The target is a Tenascin-X-like protein from Boreoeutheria, possibly a single domain of it.

Target sequence: MTTEAPSITAPEPPTKPRLGELTVTDATPDSLHLSWTVPEGQFDHFLVQYKNGDGQPKAVRVPGYEGGVTVSGLQPDHKYKMNLYGFHGGQRVGPVSAIG

The site spans several strands and their adjoining loops, and mixes charged, polar and nonpolar side chains. The binder is an antibody Fv.

Starting design: VH: QVQLQQSDAELVKPGASVKISCKASGYTFTDYEMHWVKQKPEQGLEWIGYIEPKDGITKYNEKFKGKATLTADKSSSTAYMQLNSLTSEDSAVYFCKMGLYLYWGQGTTLTVSS VL: DIVMTQSQKFMSTSLGNRVSVTCKASQNIIIFLAWFQQKPGQSPKTLIYSITKRLSGVPDRFTGSGSGTDFTLTINNVQSEDLAEYFCQQAKIDPLTFGGGTKLEIK

Modelled complex:
Amino acid sequence: MTTEAPSITAPEPPTKPRLGELTVTDATPDSLHLSWTVPEGQFDHFLVQYKNGDGQPKAVRVPGYEGGVTVSGLQPDHKYKMNLYGFHGGQRVGPVSAIG
Amino acid sequence: QVQLQQSDAELVKPGASVKISCKASGYTFTDYEMHWVKQKPEQGLEWIGYIEPKDGITKYNEKFKGKATLTADKSSSTAYMQLNSLTSEDSAVYFCKMGLYLYWGQGTTLTVSS
Amino acid sequence: DIVMTQSQKFMSTSLGNRVSVTCKASQNIIIFLAWFQQKPGQSPKTLIYSITKRLSGVPDRFTGSGSGTDFTLTINNVQSEDLAEYFCQQAKIDPLTFGGGTKLEIK
């Protein structure tokens, strides 16, 4: 049981978590699977941000125990810049980016 | 210790605008989202949106697009929410909140009255 | 939008008892569930996030449980200072949404 969940001023963590590379895998005409690594530390959750072809911002939240997510409903001939952020104790880390 | 100090209560007329401030201390302001929440008496809480102070990126609840505008001043570690075209439905207590789940400001009461 | 429902608006209990506040989400919210306490005349205070994780400084008599769409905040050994309104919140999908609240009275 943790009693020191997302404290923002108390933890002087020995290591700030780091996001690794963000890669695109298993692309289909209307979806992308994103994969990433966490070479150091742990995150509570992640946020994947991108813009649709019409410029509308989109976001997907992912639990910290996952190392990837499939983003669906994408336009087949549009290239997406995907931004990944990690959150540790509420603190935002990133982004790391990839194009698909 | 984290503190979110909000500006004082406001009494305003319909049609006016108001800008509520939320001054942060005790943490690195640019590392955390600042969220805003509305609470009406005897009603629940409504999420207004958030701002990422580092980049200025905002996201709004669709219900509040055009009503609320979120800004942040990194140099003063202060987040702002402007509410426009006020009506009696905007009378509420408004809170700033650090991140999804962390610390809440003390609240700012807005009263819109003729 | 995800609707968060707290079907019990009011609950009454005695000191030392165990009470459970329930919350239902209109769709699966995975881990993105939090509980807040708001005492009369005060701003809300975070108790629990990610279903079960207590925020620093929250007494261990507050526990969270549940999964998927059904969630429970349990208060063991209720104390007089637990007189408050309790809200759940989902953070899976924007807009973030809150339950309607459950007011706990202590006799």
């Amino acid at each position: 049981m943790t009693t020191e969940a997302p404290s923002i001023t108390a933890p002087e963590p020995p290591t700030k978590p780091r996001l690794g590379e963000l890669t695109v895998t298993d692309a289909t005409p209307d979806s992308l699977h994103l994969s990433w690594t966490v070479p150091e530390g742990q995150f509570d959750h992640f946020l994947v941000q991108y813009k649709n072809g019409d410029g509308q911002p989109k976001a997907v939240r992912v639990p910290g125990y996952e190392g990837g997510v499939t983003v669906s409903g994408l336009q087949p001939d549009h290239k997406y810049k995907m931004n990944l952020y990690g959150f540790h104790g509420g603190q935002r880390v990133g982004p790391v980016s990839a194009i698909g | 210790q984290v503190q979110l100090q909000q500006s004082d209560a406001e009494l305003v007329k319909p049609g006016a605008s108001v800008k509520i401030s939320c001054k942060a201390s005790g943490y690195t302001f640019t590392d955390y989202e600042m969220h805003w929440v509305k609470q009406k008496p005897e009603q629940g809480l409504e999420w207004i949106g958030y701002i990422e102070p580092k980049d200025g990126i905002t996201k709004y609840n669709e219900k509040f697009k055009g009503k609320a505008t979120l800004t942040a001043d990194k140099s003063s570690s202060t987040a702002y929410m402007q509410l426009n075209s006020l009506t009696s439905e905007d009378s509420a207590v408004y809170f700033c909140k650090m991140g999804l789940y962390l610390y809440w400001g003390q609240g700012t009461t807005l009263t819109v009255s003729s | 939008d995800i609707v968060m429902t707290q079907s019990q608006k009011f609950m009454s209990t005695s000191l030392g008892n165990r009470v459970s506040v329930t919350c239902k989400a209109s769709q699966n919210i995975i881990i993105f569930l939090a509980w807040f306490q708001q005492k009369p005349g005060q701003s809300p205070k975070t108790l629990i996030y990610s279903i079960t994780k207590r925020l620093s400084g929250v007494p261990d008599r507050f526990t969270g449980s549940g999964s998927g769409t059904d969630f429970t905040l349990t208060i063991n050994n209720v104390q007089s200072e637990d007189l408050a309104e309790y809200f759940c919140q989902q953070a899976k999908i924007d807009p973030l949404t809150f339950g309607g609240g459950t007011k706990l009275e202590i006799k």

Binder residues carry the prefix H: (heavy chain) or L: (light chain), and target residues carry none. Numbering is sequential along each chain. Every structure and binding outcome described here comes from computational prediction, not measurement. Each candidate is compared with the parent sequence, the best design up to that point.

The first candidate combines H:p.Tyr50Gln, H:p.Lys59Val and L:p.Ile31Tyr. In CDR-H2, H:Tyr50 grazes Leu47, Gln49 and Arg61, and H:Lys59 grazes Ala59; in CDR-L1, L:Ile31 packs against Pro63. The result is a much poorer predicted binder. In a shifted pose, H:Gln50 hydrogen-bonds to Arg61, while L:Tyr31 bonds to the Asp44 and Gly64 backbones and rests on Pro63 and Tyr65. These added contacts do not explain the loss.

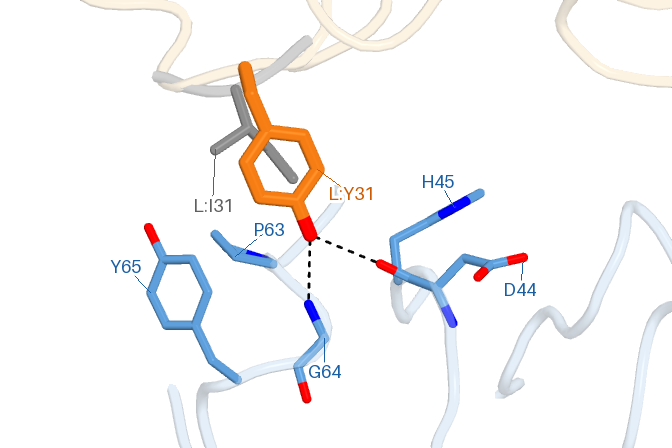
L:p.Ile31Tyr near Asp44, Pro63, Gly64 and Tyr65, with the old side chain gray, the new one orange and target residues blue. Dashes in these pictures mark polar contacts in a single prediction; a bond that most other predictions lack is treated as absent in the text.

H:p.Tyr50Glu alone replaces the ring beside Leu47, Gln49 and Arg61 with an acid. This is a poorer predicted binder. H:Glu50 forms a salt bridge with Arg61, but the pose shifts. The ring may fill space that smaller polar side chains cannot.

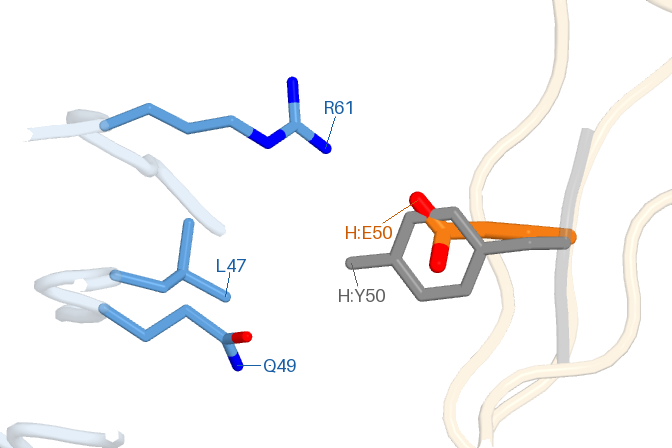
H:p.Tyr50Glu with Leu47, Gln49 and Arg61.

In CDR-H3, H:p.Tyr103Met changes a residue that only brushes Ser7. The candidate is a comparable predicted binder and is not adopted. Methionine makes no stable target contact, suggesting that this position contributes little.

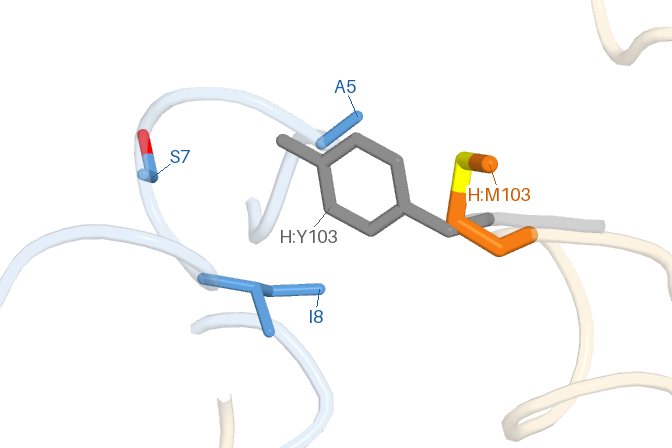
H:p.Tyr103Met with Ala5, Ser7 and Ile8.

H:p.Tyr27Phe, L:p.Phe32Met and L:p.Lys92Tyr are tested together. H:Tyr27 has no lasting contact, L:Phe32 lies against His45, Arg61, Val62 and Pro63, and L:Lys92 in CDR-L3 skims Arg61. They yield a far poorer predicted binder, which docks differently. H:Phe27 meets Pro13, L:Met32 meets Phe87, and L:Tyr92 lies on Leu47 and Ala59. Losing the L:Phe32 ring may release the original pose, although no mutation is isolated.

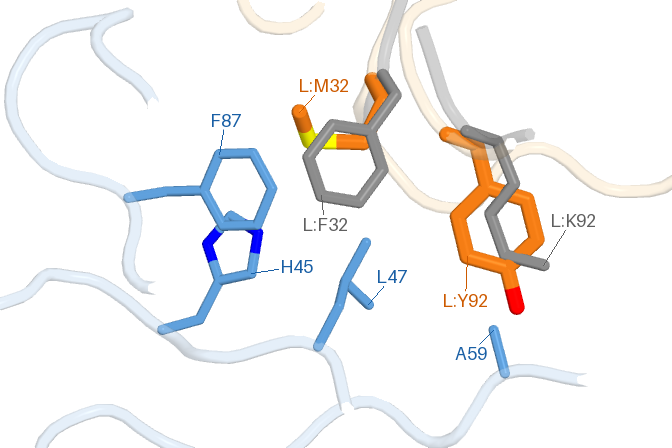
L:p.Phe32Met and L:p.Lys92Tyr with His45, Leu47, Ala59 and Phe87, the old binder superposed on the new pose.

L:p.Ile31Gly removes a side chain that packs against Pro63, while L:p.Lys53Leu alters a CDR-L2 residue without a stable contact. The pair makes a much poorer predicted binder, with no reliable pose. Glycine plausibly sacrifices packing and loosens the loop, but either mutation could be responsible.

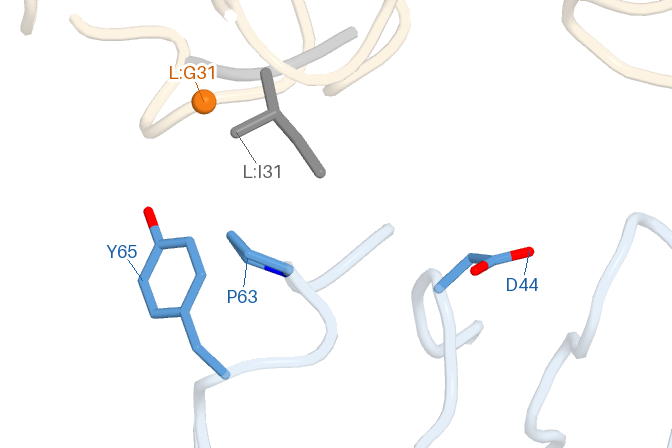
L:p.Ile31Gly with Asp44, Pro63 and Tyr65.

H:p.Leu100Pro changes the CDR-H3 residue resting on Arg61. The candidate is a far poorer predicted binder and cannot be placed with confidence. Proline restricts the backbone and lacks leucine's reach, which may disrupt both loop shape and packing.

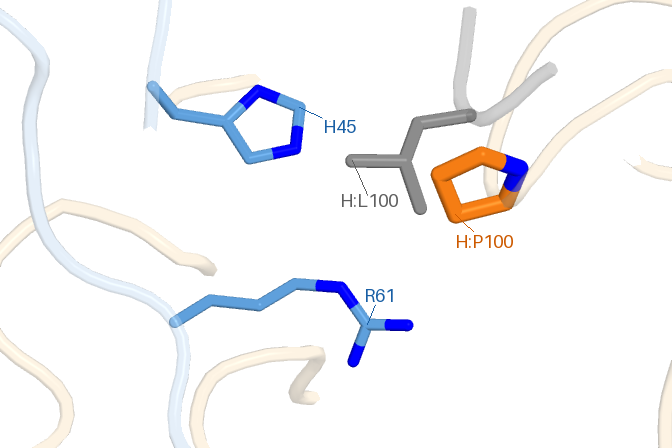
H:p.Leu100Pro with His45 and Arg61.

H:p.Leu100Met alters the same Arg61 contact, alongside H:p.Tyr27Glu at a position with no stable contact. A poorer predicted binder results. H:Met100 reaches His45 as well as Arg61, and H:Glu27 remains unengaged. The pose shifts, and H:Asp31 loses its hydrogen bond to Gln91 and H:Glu33 its packing on Phe87. These CDR-H1 losses may outweigh the gains.

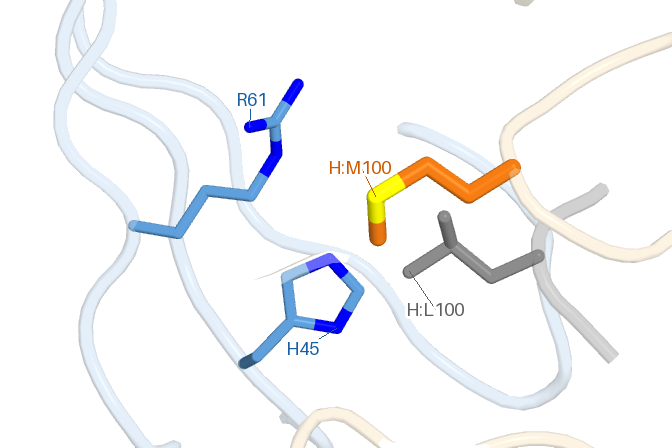
H:p.Leu100Met with His45 and Arg61.

L:p.Phe32Gly strips away the ring that contacts His45, Arg61, Val62 and Pro63. On its own, it gives a much poorer predicted binder. No dependable pose emerges, suggesting that the ring anchors the light chain.

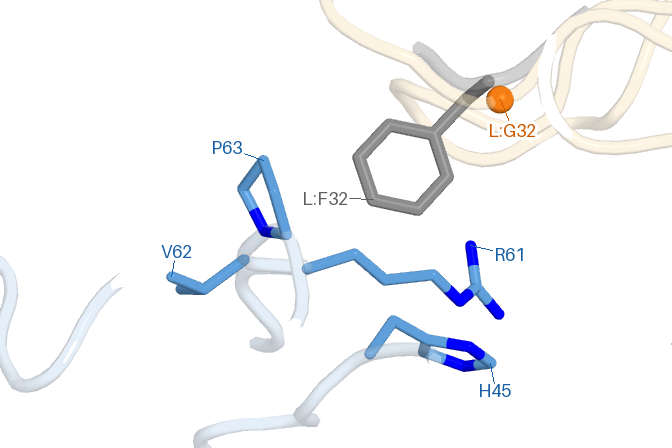
L:p.Phe32Gly with His45, Arg61, Val62 and Pro63, the variant superposed on the parent's pose.

H:p.Leu100Ile and H:p.Leu102Asp change CDR-H3 leucines that pack against Arg61 and Pro6, respectively. This candidate is a poorer predicted binder. In the shifted pose, H:Ile100 still meets Arg61, but H:Asp102 only grazes Gly89 and Gly90. Lost nonpolar contact with Pro6 is one possible cause.

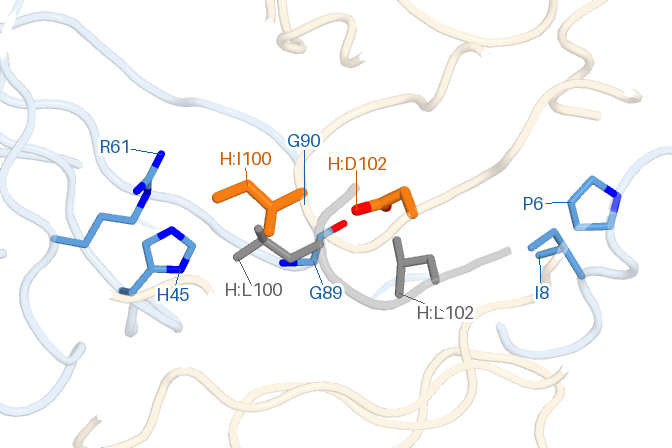
H:p.Leu100Ile and H:p.Leu102Asp with Pro6, His45, Arg61, Gly89 and Gly90.

L:p.Phe32Leu puts an aliphatic side chain in place of the ring on His45 and Arg61–Pro63. It is a far poorer predicted binder, again lacking a reliable pose. Taken with methionine and glycine, this implies that the patch needs a broad, flat ring and that hydrophobicity is insufficient.

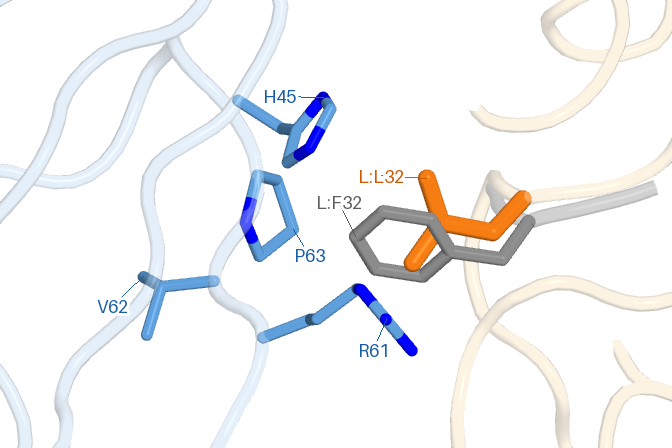
L:p.Phe32Leu with His45, Arg61, Val62 and Pro63, the variant overlaid on the parent's pose.

H:p.Met98Phe, L:p.Ile31Phe and L:p.Lys92Trp introduce aromatic rings. H:Met98 has no stable contact, L:Ile31 rests on Pro63, and L:Lys92 brushes Arg61. Together they produce a much poorer predicted binder whose placement is uncertain. Crowding is possible, but the contacts cannot establish a cause.

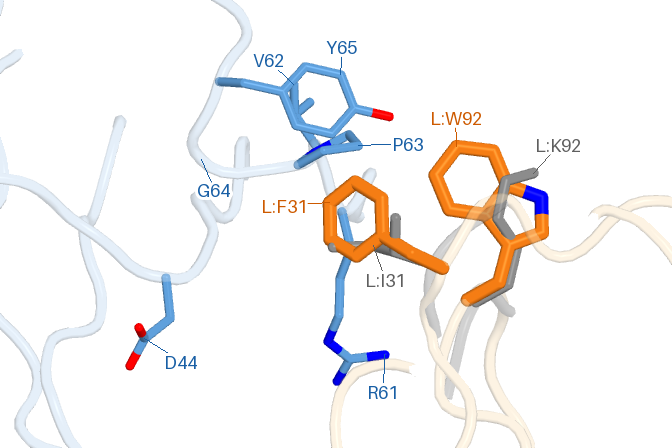
L:p.Ile31Phe and L:p.Lys92Trp with Arg61, Pro63 and Tyr65, the variant overlaid on the parent's pose.

H:p.Lys54Glu reverses the charge of a CDR-H2 residue that has no lasting target contact. The candidate is a better predicted binder and becomes the parent sequence. The pose shifts, and H:Glu54 lightly touches Arg92. No salt bridge forms, so the gain may reflect the replacement of repulsion by longer-range attraction to that arginine.

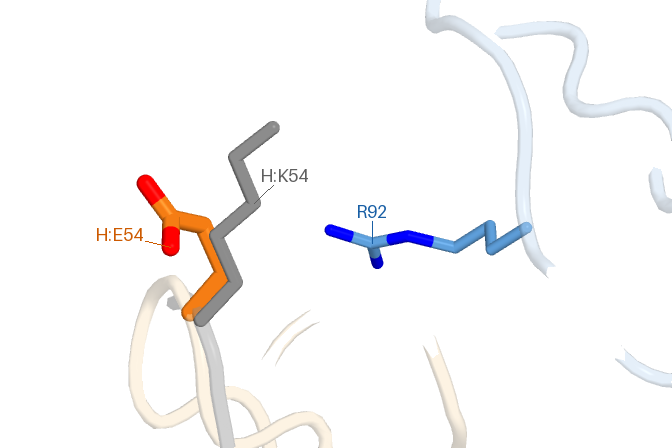
H:p.Lys54Glu with Arg92.

The next candidate carries H:p.Tyr50Asn, H:p.Lys59Ser and L:p.Ala91Val. H:Tyr50 skims Leu47, Gln49 and Arg61, H:Lys59 skims Pro57–Ala59, and the L:Ala91 backbone hydrogen-bonds to Arg61. It proves a far poorer predicted binder. L:Val91 keeps the backbone bond, but both shortened heavy-chain residues lose contact, and a salt bridge that the parent makes between L:Lys53 and Asp44 disappears. Even light contacts may therefore help seat the Fv.

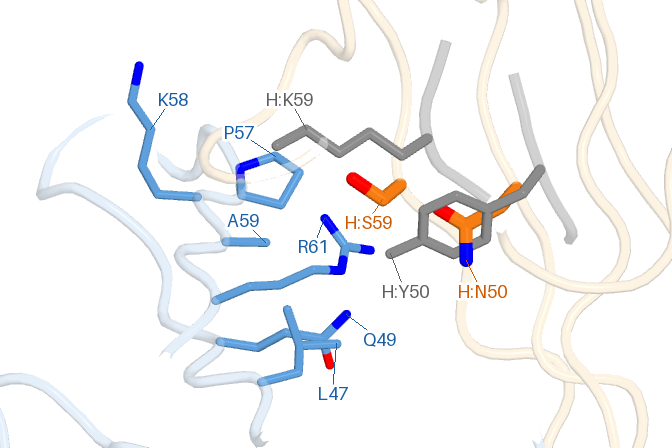
H:p.Tyr50Asn and H:p.Lys59Ser with Leu47, Gln49, Pro57, Ala59 and Arg61.

H:p.Glu52Gln and H:p.Ile57Phe both lie in CDR-H2, where H:Glu52 packs and forms a salt bridge with Arg92, and H:Ile57 grazes Gln49 and Tyr85. The combination is a better predicted binder and is carried forward. H:Gln52 stays against Arg92 and hydrogen-bonds to it and to Gln49. H:Phe57 lies on Gln49 and Pro57, and H:Lys59 settles onto Lys58 and Ala59. An amide that both donates and accepts hydrogen bonds, together with a broader ring, probably outweighs the lost salt bridge.

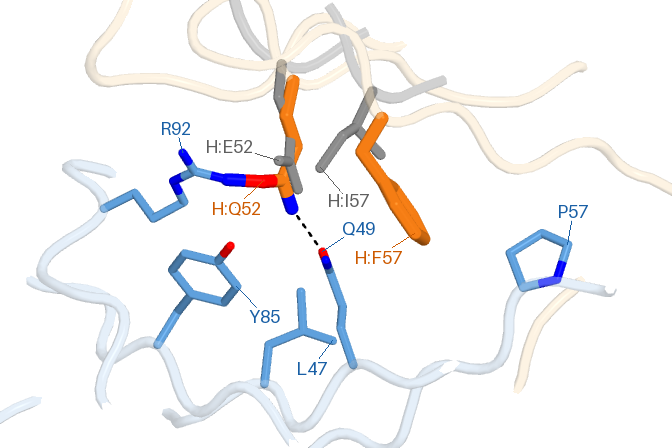
H:p.Glu52Gln and H:p.Ile57Phe with Gln49, Pro57, Tyr85 and Arg92.

H:p.Glu33Ala shortens a CDR-H1 residue packed against Phe87, and H:p.Lys59Arg changes the one on Lys58 and Ala59. The outcome is a poorer predicted binder. H:Arg59 bonds to the Pro57 backbone, but H:Ala33 loses target contact, and the salt bridge from H:Asp55 to Arg92 breaks. Alanine may leave a gap with no compensating interaction.

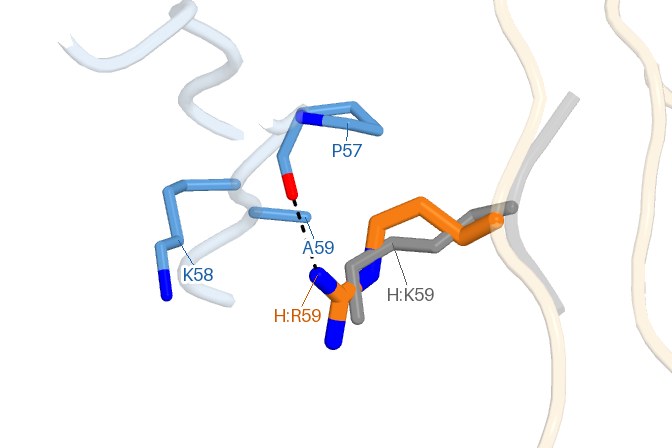
H:p.Lys59Arg with Pro57, Lys58 and Ala59.

H:p.Glu33Asn, H:p.Thr58Ser and L:p.Ile30Ala change residues that, respectively, pack against Phe87, brush Pro57 and rest on Pro63. This is a better predicted binder and the new parent sequence. H:Asn33 and the H:Thr30 backbone hydrogen-bond to Arg92, H:Phe57 gains Lys51, and H:Lys59 gains Pro57. H:Ser58 and L:Ala30 touch the target only lightly. The H:Asp55 salt bridge is lost here too, but the new bonds to Arg92 may compensate. No single mutation can be credited.

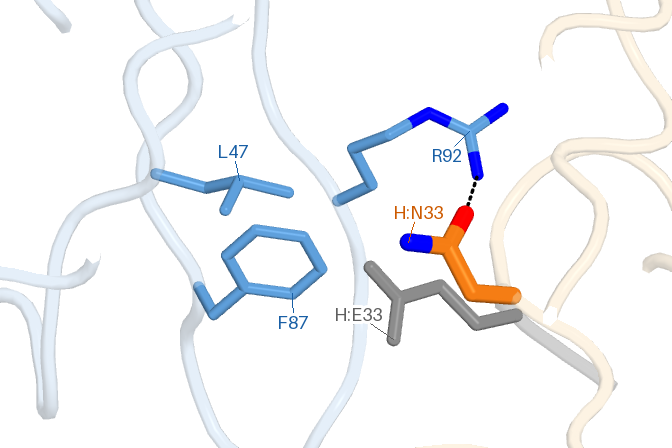
H:p.Glu33Asn with Leu47, Phe87 and Arg92.

H:p.Ser58Gln lengthens a side chain that grazes Pro57. The candidate is an essentially equivalent predicted binder, so the parent sequence stays. Glutamine remains peripheral, and a new hydrogen bond from H:Glu62 to Gln56 brings no clear benefit.

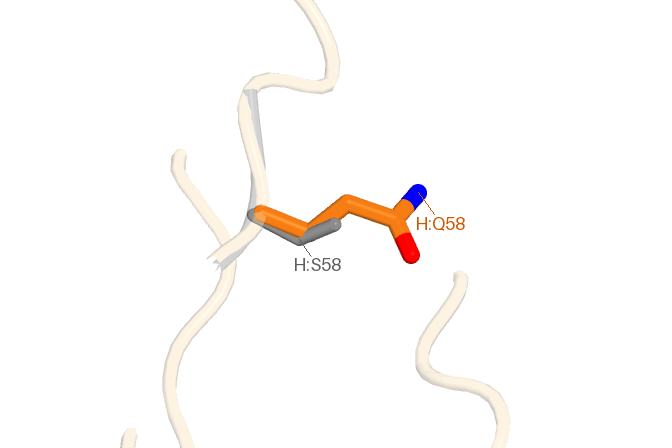
Close-up of H:p.Ser58Gln.

The best design carries H:p.Glu33Asn, H:p.Glu52Gln, H:p.Lys54Glu, H:p.Ile57Phe, H:p.Thr58Ser and L:p.Ile30Ala. It is a much better predicted binder than the starting design, with a confidently modelled interface.

Final design: VH: QVQLQQSDAELVKPGASVKISCKASGYTFTDYNMHWVKQKPEQGLEWIGYIQPEDGFSKYNEKFKGKATLTADKSSSTAYMQLNSLTSEDSAVYFCKMGLYLYWGQGTTLTVSS VL: DIVMTQSQKFMSTSLGNRVSVTCKASQNIAIFLAWFQQKPGQSPKTLIYSITKRLSGVPDRFTGSGSGTDFTLTINNVQSEDLAEYFCQQAKIDPLTFGGGTKLEIK

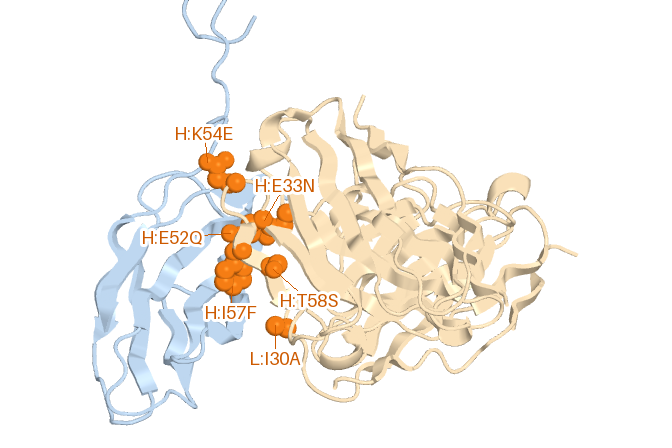
The final complex, with the target pale blue, the binder pale orange and side chains that differ from the start as orange spheres.

The predictions favor a binder that holds the regions around both Arg61 and Arg92. Near Arg61, they favor the aromatic L:Phe32 across His45 and Arg61–Pro63, flanked by nonpolar H:Leu100 and L:Ile31. Salt bridges from L:Asp94 to Arg61 and from L:Lys53 to Asp44 complete that side. Near Arg92, they favor amides at H:33 and H:52, an acid at H:54, and H:Asp31 and H:Tyr32 against Gln91. Along Gln49–Ala59, they favor rings at H:50 and H:57 and the long H:Lys59, while H:58 and H:103 tolerate the substitutions tested. They disfavor removing the L:Phe32 ring, placing proline at H:100 and putting a smaller polar residue at H:50. Bulky aromatics at L:31 and L:92 also fare poorly, although they are tested only in combinations.